Designing a minibinder against a PepSY-like domain protein

The target is a beta-lactamase-inhibitor-like PepSY-like domain-containing protein from Bacteroidota.

Target sequence: MKRPLIKIFKSPPKSVPEAIQKVLLSHFPGAINIDWEQKKVSYEAIFYMNDIEHIARFSHEGILKEYKKNLWPSELPKEIADECNKLGEIMNAIVILRKENRFFEVIIRDPALKRNLLLFNENGDLLDSHKL

The starting binder has 64 residues: MLSDTKDAQVFGHYEKDEDGEWVLKVRVRFKKDGKVESEIYRPYDALPDDIEFDPETEEFYRIN

Predicted complex (target, then binder):
Amino acid sequence: MKRPLIKIFKSPPKSVPEAIQKVLLSHFPGAINIDWEQKKVSYEAIFYMNDIEHIARFSHEGILKEYKKNLWPSELPKEIADECNKLGEIMNAIVILRKENRFFEVIIRDPALKRNLLLFNENGDLLDSHKL
Amino acid sequence: MLSDTKDAQVFGHYEKDEDGEWVLKVRVRFKKDGKVESEIYRPYDALPDDIEFDPETEEFYRIN
């Protein structure tokens, strides 16, 4: 009941400077189905590799600031997966790379069927928790 | 990945909106004959003519 209503529209192609497009492909040479968005201070690409969604955010100068990759639950570090499974059912998992720091973002559904967003560092420490 | 069925892949992530509320941003890639089509759909207005959404299971399926 609290999940967003899903309505669908086709996302038209967006364009960004050719230099930024080349930077994306240099970082991610297998990227396909690339969908760009210009943010206020950055360019954001959504793309797919091996049928998994990736999101990369670049400065307007072309520096990769953030990279997100969707994970299968089995790809979470064991300590993180074990903690999440104590709290509920793992619904989604994403690894986030920011300036060489790695984080794991996990959505769990607790026994009361409420979703929670959990953020871990790569050592398995819970950094943040939000009810959704 | 939120869902991966014979008819669609569904991805999403949460981010805060201007009011500080968490919003799920969803992307859908529909499949035909088991193969993902090249287009990315965002959930707003309408489904493709031969796709339906089942609100009970929260899955997309193709009408055959």

The target's site spans strands that mix nonpolar side chains, such as Tyr48, Ile52 and Ile107, with charged ones, such as Asp35 and Glu53, and extends onto its N-terminal segment and other loops. Nobody has measured binding here; every structure and outcome is a computer prediction. All mutations are in the binder, and each mutant is made from the running best, which changes only when it is beaten.

Binder Pro43 lies in a loop against target Ile6, Lys7 and Ile8, while Arg62, on the binder's last strand, has no lasting contact. How do P43L and R62K change binding?

Result: They boost predicted binding, and both are carried forward. Leu43 keeps the two isoleucines and lets go of the lysine. Leucine may suit that greasy pair better, though neither mutation is tested alone.

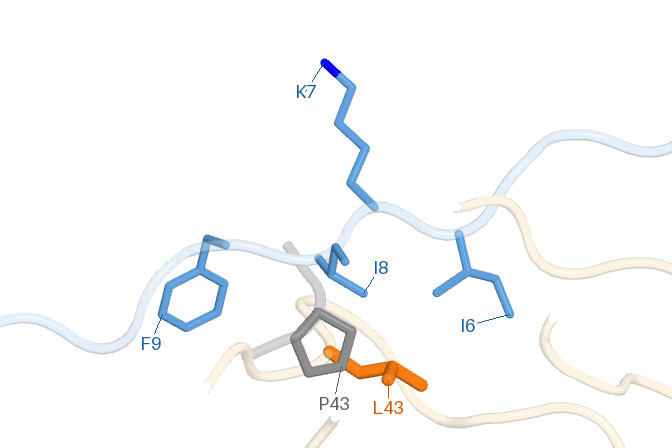
P43L beside target Ile6, Lys7, Ile8 and Phe9, with the old side chain gray, the new one orange and target residues blue. In every panel, a dashed line is a polar contact in that particular model; a bond that most other predictions lack is treated as absent in the text.

Loop residue Leu47 grazes target Ile6 and Arg115, and binder Glu52 has no regular partner. Do L47H and E52R weaken binding?

Result: Yes, they are predicted to. His47 settles against target Arg115, but the binder shifts and its Ile40 loses a backbone hydrogen bond with target Ser11, which may outweigh the gain.

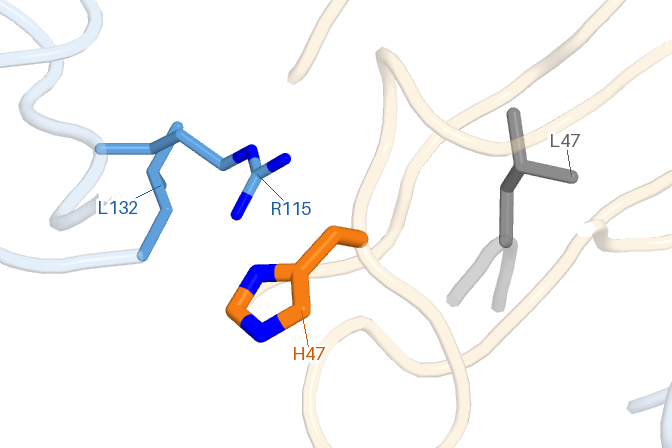
L47H near target Arg115 and Leu132, with the old binder overlaid on the new pose.

Binder Leu2 rests on target Asn92, and binder Glu39 on target Lys10. Is the binder worse after L2F and E39G, together with the reversions L43P and K62R?

Result: No, predicted binding is about the same, so the running best stands. In a shifted pose, Phe2 still meets Asn92 and Pro43 leaves the isoleucines. A new salt bridge from binder Arg29 to target Asp51 may offset the losses.

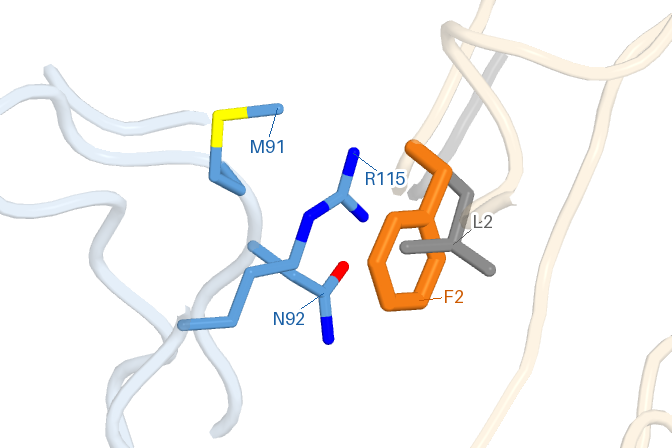
L2F beside target Met91, Asn92 and Arg115.

Loop residue Arg42 pairs its backbone with target Phe9, hydrogen-bonds to Ser11 and forms a salt bridge with Asp35. Binder Met1 touches target Asn70, Trp72 and Asn92, while binder Leu43 and Phe60 cover target Ile6 and Ile8. If built, would a mutant with M1F, R42M, L43M and F60Y beat the running best?

Result: Probably not; it is expected to fall far short. No reliable bound arrangement emerges, so blaming the loss of arginine's charge is only a guess.

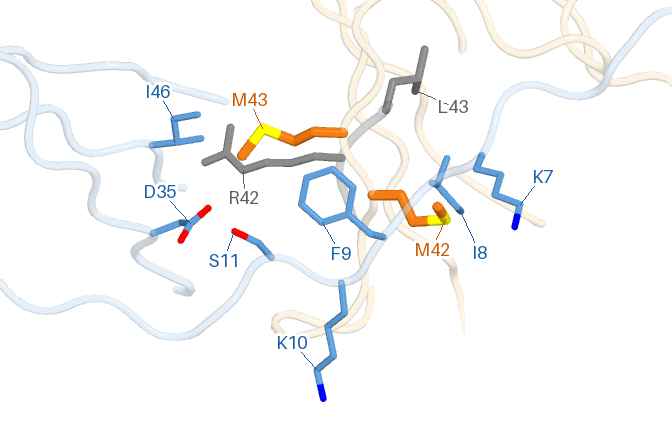
R42M and L43M overlaid on the earlier pose, near target Ile8, Phe9, Ser11 and Asp35.

Phe11, on the binder's second strand, nestles among target Tyr48, Ile52, Glu53 and Asn70. Arg27, on the third, lies on target Ile46 and pairs with Glu53. What do F11N, R27L and R42H do to binding?

Result: They sharply erode predicted binding, and the binder cannot be placed with confidence. Removing an aromatic ring and two salt-bridging arginines at once is plausibly too much.

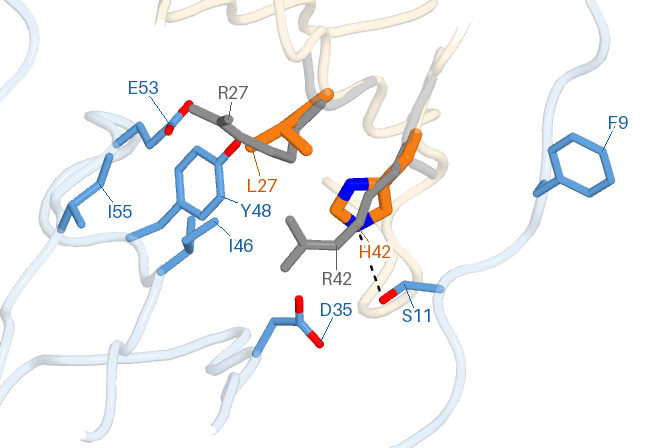
R42H and R27L with target Phe9, Asp35, Ile46 and Glu53.

Binder Leu2, on the first strand, leans on target Asn92, while binder Leu24 only brushes target Arg115. Do L2N and L24W weaken binding?

Result: Yes, greatly, in the prediction. Neither new residue holds a contact, the binder moves, and its Met1 and Gln9 lose hydrogen bonds to target Asn70 and Asp51. The leucines may help seat this edge.

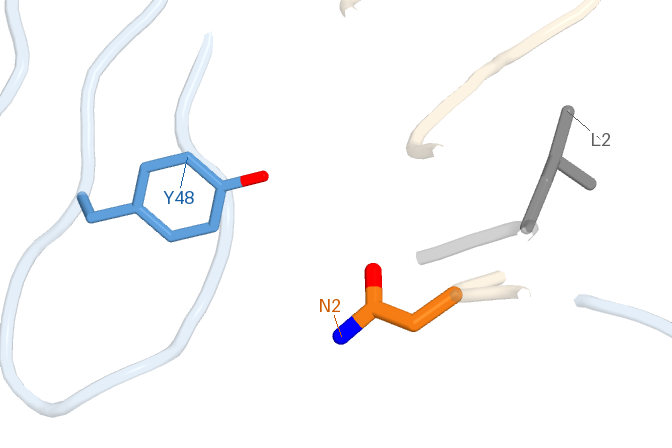
L2N with target Tyr48, the old binder overlaid on the new pose.

Binder Glu15 forms a salt bridge with target Lys39, though near the like-charged Glu44. Is the binder worse after E15S joins E39G, R42Y and L47D, which alter contacts with target Lys10, Asp35 and Arg115 respectively?

Result: Yes, it is predicted to bind worse. The pose shifts, and Tyr42 reaches target Phe9 and Glu37 without the former backbone pairing or salt bridge, apparently a poor trade.

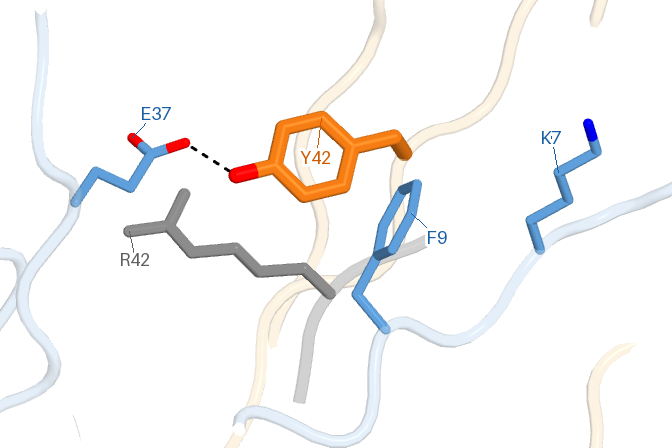
R42Y near target Lys7, Phe9 and Glu37, with the old binder overlaid on the new pose.

Binder Gln9 hydrogen-bonds to the backbone of target Asp51, and binder Asp49 pairs with target Arg115. Would Q9R and D49E, built with the loop mutations R42Y and L47W, beat the running best?

Result: Probably not; computed binding falls short. Arg9 keeps the hydrogen bond and Glu49 switches to target Arg109. Tyr42, in a shifted pose, touches only target Ile8, again suggesting that the arginine's polar contacts are missed.

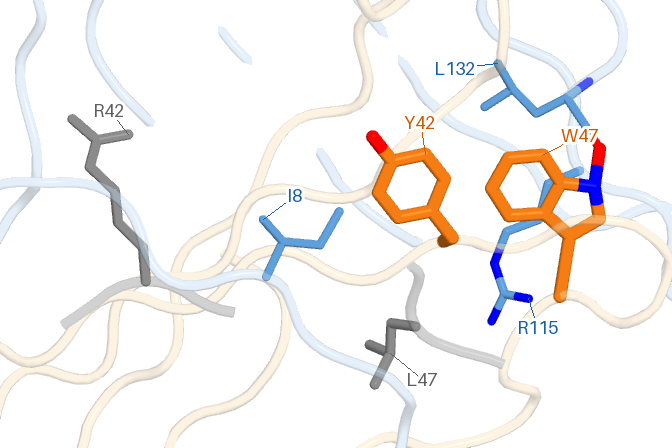
R42Y and L47W near target Ile8, Arg115 and Leu132, with the old binder overlaid on the new pose.

Binder Phe11 and Arg29 both press on target Tyr48. Binder Glu59 skims target Lys2, and binder Lys62 is unengaged. How do F11G, R29N, E59D and K62Y change binding?

Result: They erode modelled binding. Tyr62 gains backbone pairing with target Arg3 as the binder moves, but Gly11 and Asn29 both leave Tyr48. Glycine has no side chain to replace the ring, a likely cost.

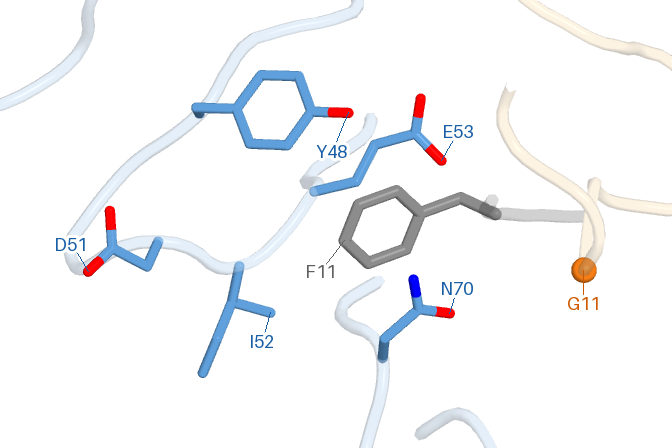
F11G facing target Tyr48, Ile52, Glu53 and Asn70.

Phe60, on the binder's last strand, covers target Ile6 and Ile8, while binder Ile63 just reaches target Arg109. Do F60W and I63D weaken binding?

Result: Yes, by the prediction. Trp60 keeps Ile8 and pairs its backbone with target Leu5 and Ile6, but binder Phe30 loses Ile8. These contacts do not clearly explain the decline.

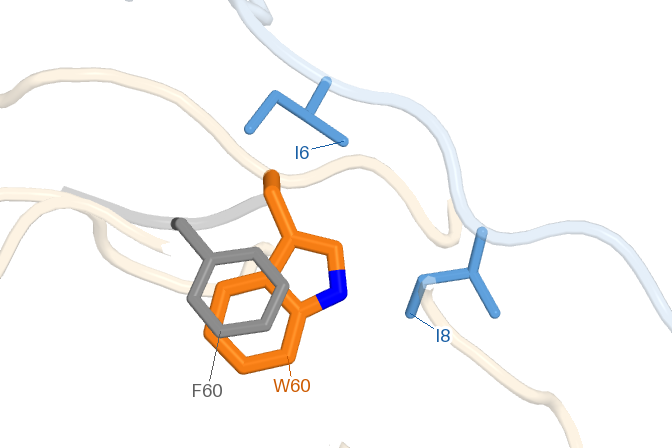
F60W beside target Ile6 and Ile8.

Next to the binder's Phe11 ring, Gly12 makes a backbone hydrogen bond to target Asn92. Binder Asp4 grazes target Trp72. Would a mutant built with D4E, F11Y and G12N outdo the running best?

Result: Probably not; it is predicted to be far worse, with no dependable pose. An added hydroxyl or a side chain in place of glycine might crowd this strand, but there are no contacts to confirm it.

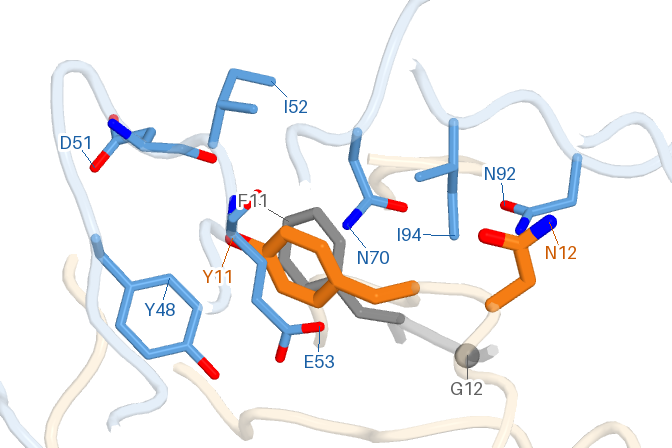
F11Y and G12N overlaid on the earlier pose, near target Tyr48, Asn70 and Asn92.

Binder Arg42 still pairs with target Asp35, while binder Asp50 has no settled partner. What effect do R42E and D50T have on binding?

Result: They reduce predicted binding. Glu42 keeps the hydrogen bonds to target Phe9 and Ser11, and Thr50 adds one to target Arg115. However, an acid now sits by Asp35, so repulsion is the likeliest cause.

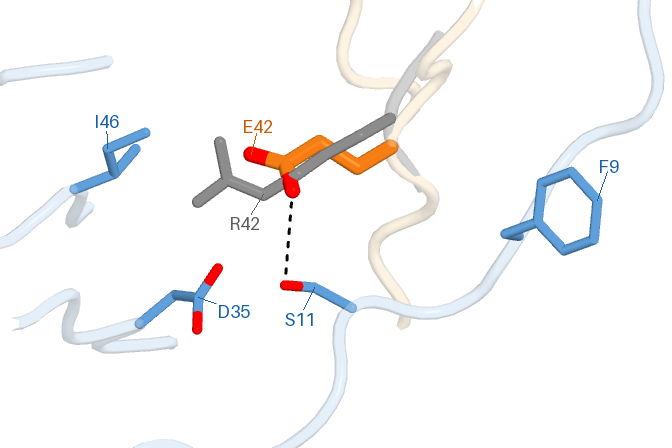
R42E beside target Phe9, Ser11 and Asp35.

In the binder's long loop, Pro48 rests on target Ile6, while its neighbour Leu47 makes only glancing contact, as does binder Asp4. Do D4E, L47H, P48I and D50E weaken binding?

Result: No, they greatly strengthen predicted binding, and all four are carried forward. In a new pose, Ile48 lies against target Asn92 and Ile107, while His47 leans on target Arg115 and Glu50 forms a salt bridge with it. Glu4 has no lasting contact. Nonpolar packing beside a matched charge probably secures the loop. L47H and D4E also appear in earlier losing mutants, so the credit belongs to the combination.

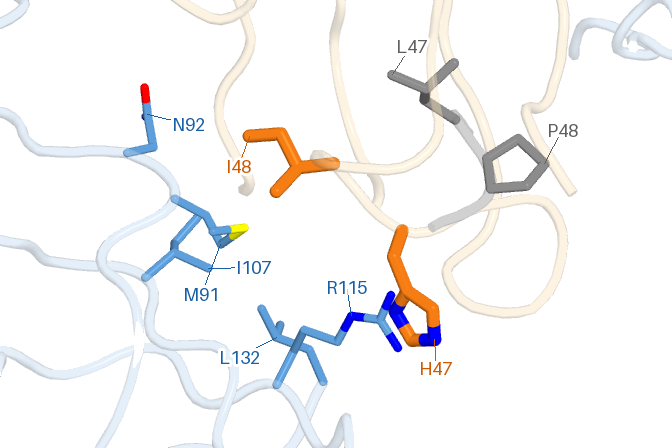
P48I and L47H near target Asn92, Ile107 and Arg115, with the old binder overlaid on the new pose.

Binder Arg29 now hydrogen-bonds to target Asn33, lies on Tyr48 and pairs with Asp51. Binder Phe60 and Asn64 hydrogen-bond to target Leu5 and Arg3. Is the binder worse after R29L, F60I and N64W?

Result: Yes, it is expected to bind far worse. Leu29 keeps Tyr48, but all those polar links vanish. Leucine seems to replace only the greasy stem of arginine.

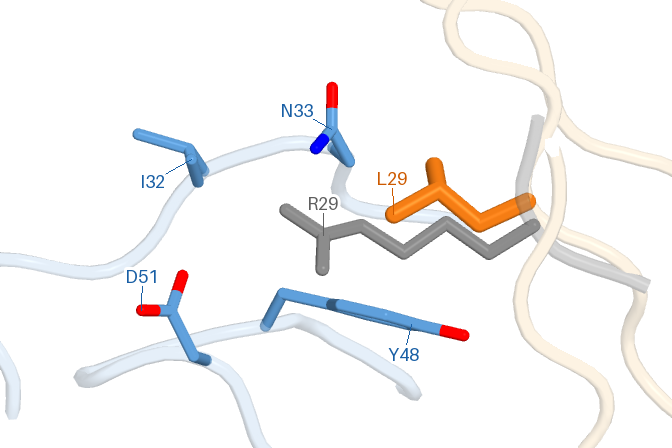
R29L beside target Asn33, Tyr48 and Asp51.

Binder Trp22 touches target Leu117 and His130, binder Glu52 pairs with target Lys2, and binder Tyr44 is unengaged. If built, would a mutant with W22L, Y44K and E52R beat the running best?

Result: Most likely, yes; predicted binding improves, and all three are kept. Leu22 retains only packing against His130, and Lys44 and Arg52 hold no contact, so the mutated sites do not explain the gain. It may be indirect, since binder Asp54 takes over the salt bridge to Lys2.

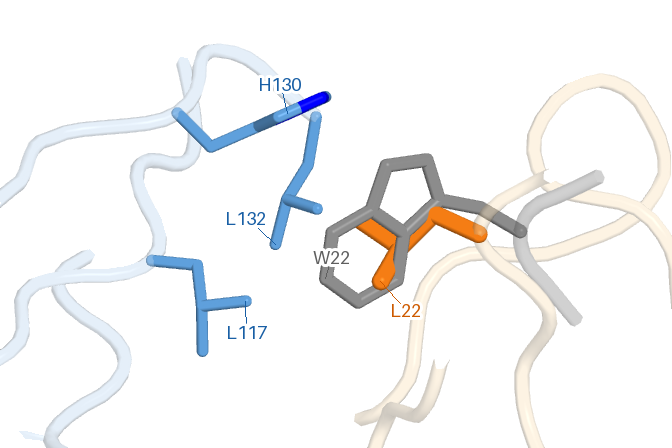
W22L beside target Leu117, His130 and Leu132.

Binder Phe11 and Val36 share target Tyr48, binder Ser38 skims target Asp35, and binder Lys62 pairs its backbone with target Arg3. How do F11W, V36E, S38T and K62R change binding?

Result: They severely erode computed binding. Trp11 keeps the ring's partners, but binder Met1 loses its bond to target Asn70, perhaps through crowding. Glu36 leaves Tyr48, and Arg62 brings positive charge close to Arg3.

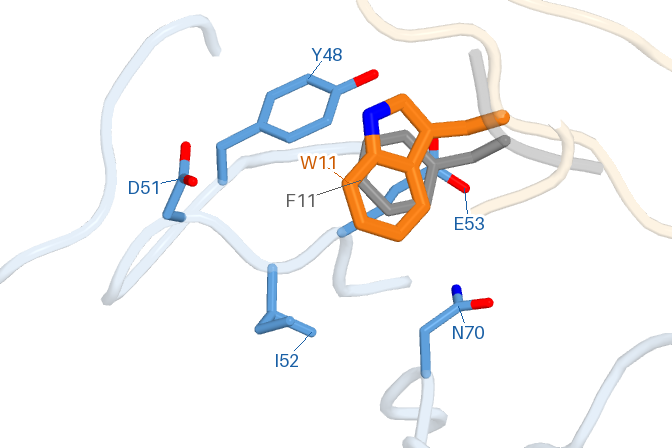
F11W among target Tyr48, Ile52, Glu53 and Asn70.

Binder Leu22 touches target His130, binder Val36 covers target Asp35 and Tyr48, and Phe11 occupies its usual patch. Do F11R, L22Q and V36F weaken binding?

Result: Yes, the predicted loss is large. Gln22 hydrogen-bonds to His130, but the binder shifts, Phe36 finds no partner, and Arg11 gives up target Ile52 and Asn70. A flexible, charged chain seems a poor substitute for the ring.

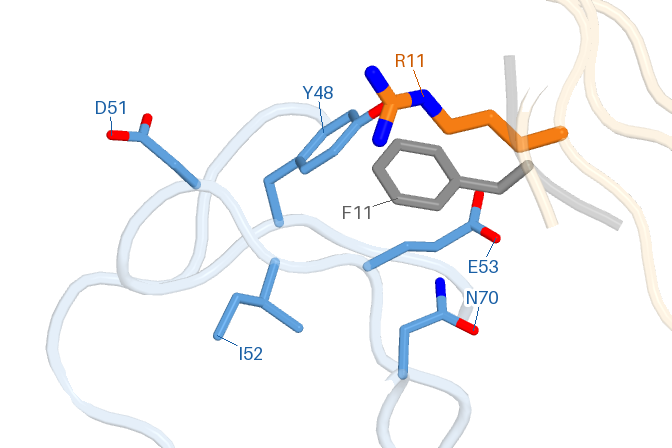
F11R with target Tyr48, Ile52, Glu53 and Asn70.

Binder Ile48 sits on target Asn92 and Ile107, binder Tyr61 on target Lys2, and binder Arg29 among target Asn33, Tyr48 and Asp51. Is the binder worse after R29K, I48N and Y61E?

Result: Yes, modelled binding is far worse. Lys29 keeps the salt bridge but loses Asn33. The pose shifts, Asn48 disengages, and binder His47 leaves target Arg115, suggesting that the loop needs its nonpolar anchor.

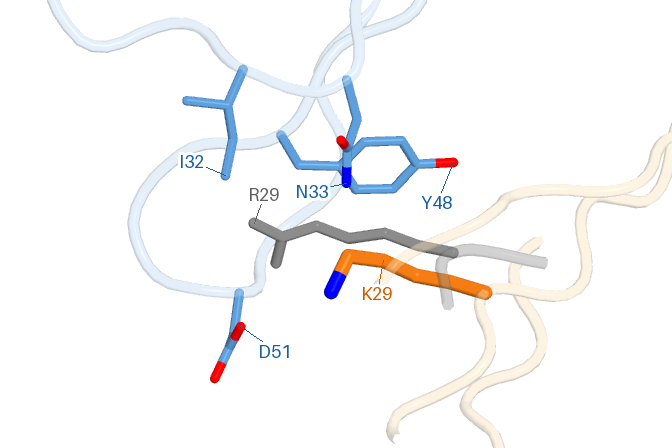
R29K beside target Asn33, Tyr48 and Asp51.

Binder His13, on the same strand as Phe11, lightly touches target Ile55, Lys68 and Ile94. Binder Leu22 meets target His130, and binder Asp45 brushes target Leu5 and Ile6. Would a mutant built with F11W, H13F, L22F and D45S beat the running best?

Result: Probably not; it is predicted to fall far short. Phe13 and Phe22 spread over more of the target, yet binder Met1 and Gln9 lose their bonds to target Asn70 and the Asp51 backbone. Both F11W mutants share these losses, hinting that the larger ring displaces its neighbours.

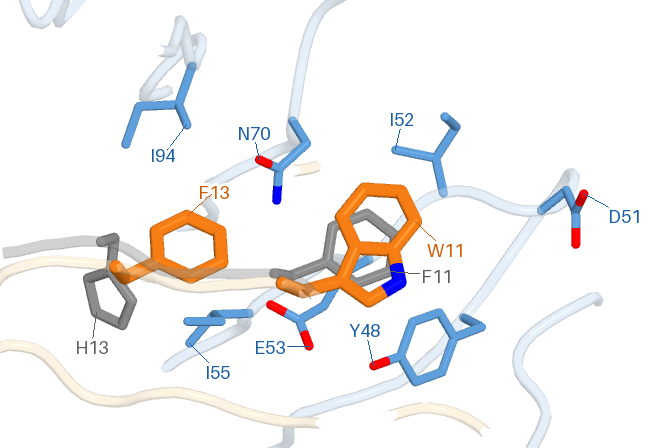
F11W and H13F near target Tyr48, Glu53, Ile55, Asn70 and Ile94.

The best design overall carries D4E, W22L, P43L, Y44K, L47H, P48I, D50E, E52R and R62K, and is predicted to bind far better than the start, with a confidently modelled interface.

Final sequence: MLSETKDAQVFGHYEKDEDGELVLKVRVRFKKDGKVESEIYRLKDAHIDEIRFDPETEEFYKIN

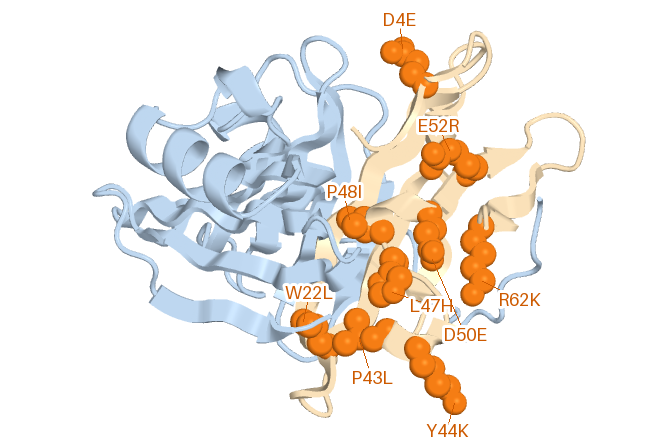
The final complex, with the target pale blue, the binder pale orange and side chains that differ from the start as orange spheres.

What, then, does this target want? On the binder's strands, the predictions favor phenylalanine at 11 against target Tyr48 and Ile52, and arginine at 29 to reach target Asn33, Tyr48 and Asp51 together. In the loop, they favor a nonpolar residue at 48 on target Ile107, with binder His47, Asp49 and Glu50 around target Arg115. They also favor keeping binder Arg42, although it ends up against target Ile8 and is tested only in the earlier pose. Binder Ile40, Lys62 and Asn64 hold the target's N-terminal segment through backbone pairing.

The predictions disfavor smaller, larger or charged replacements for binder Phe11, an acid beside target Asp35, and extra bulk that costs the hydrogen bonds of binder Met1 and Gln9. Because every mutant combines mutations, each of these preferences remains an inference.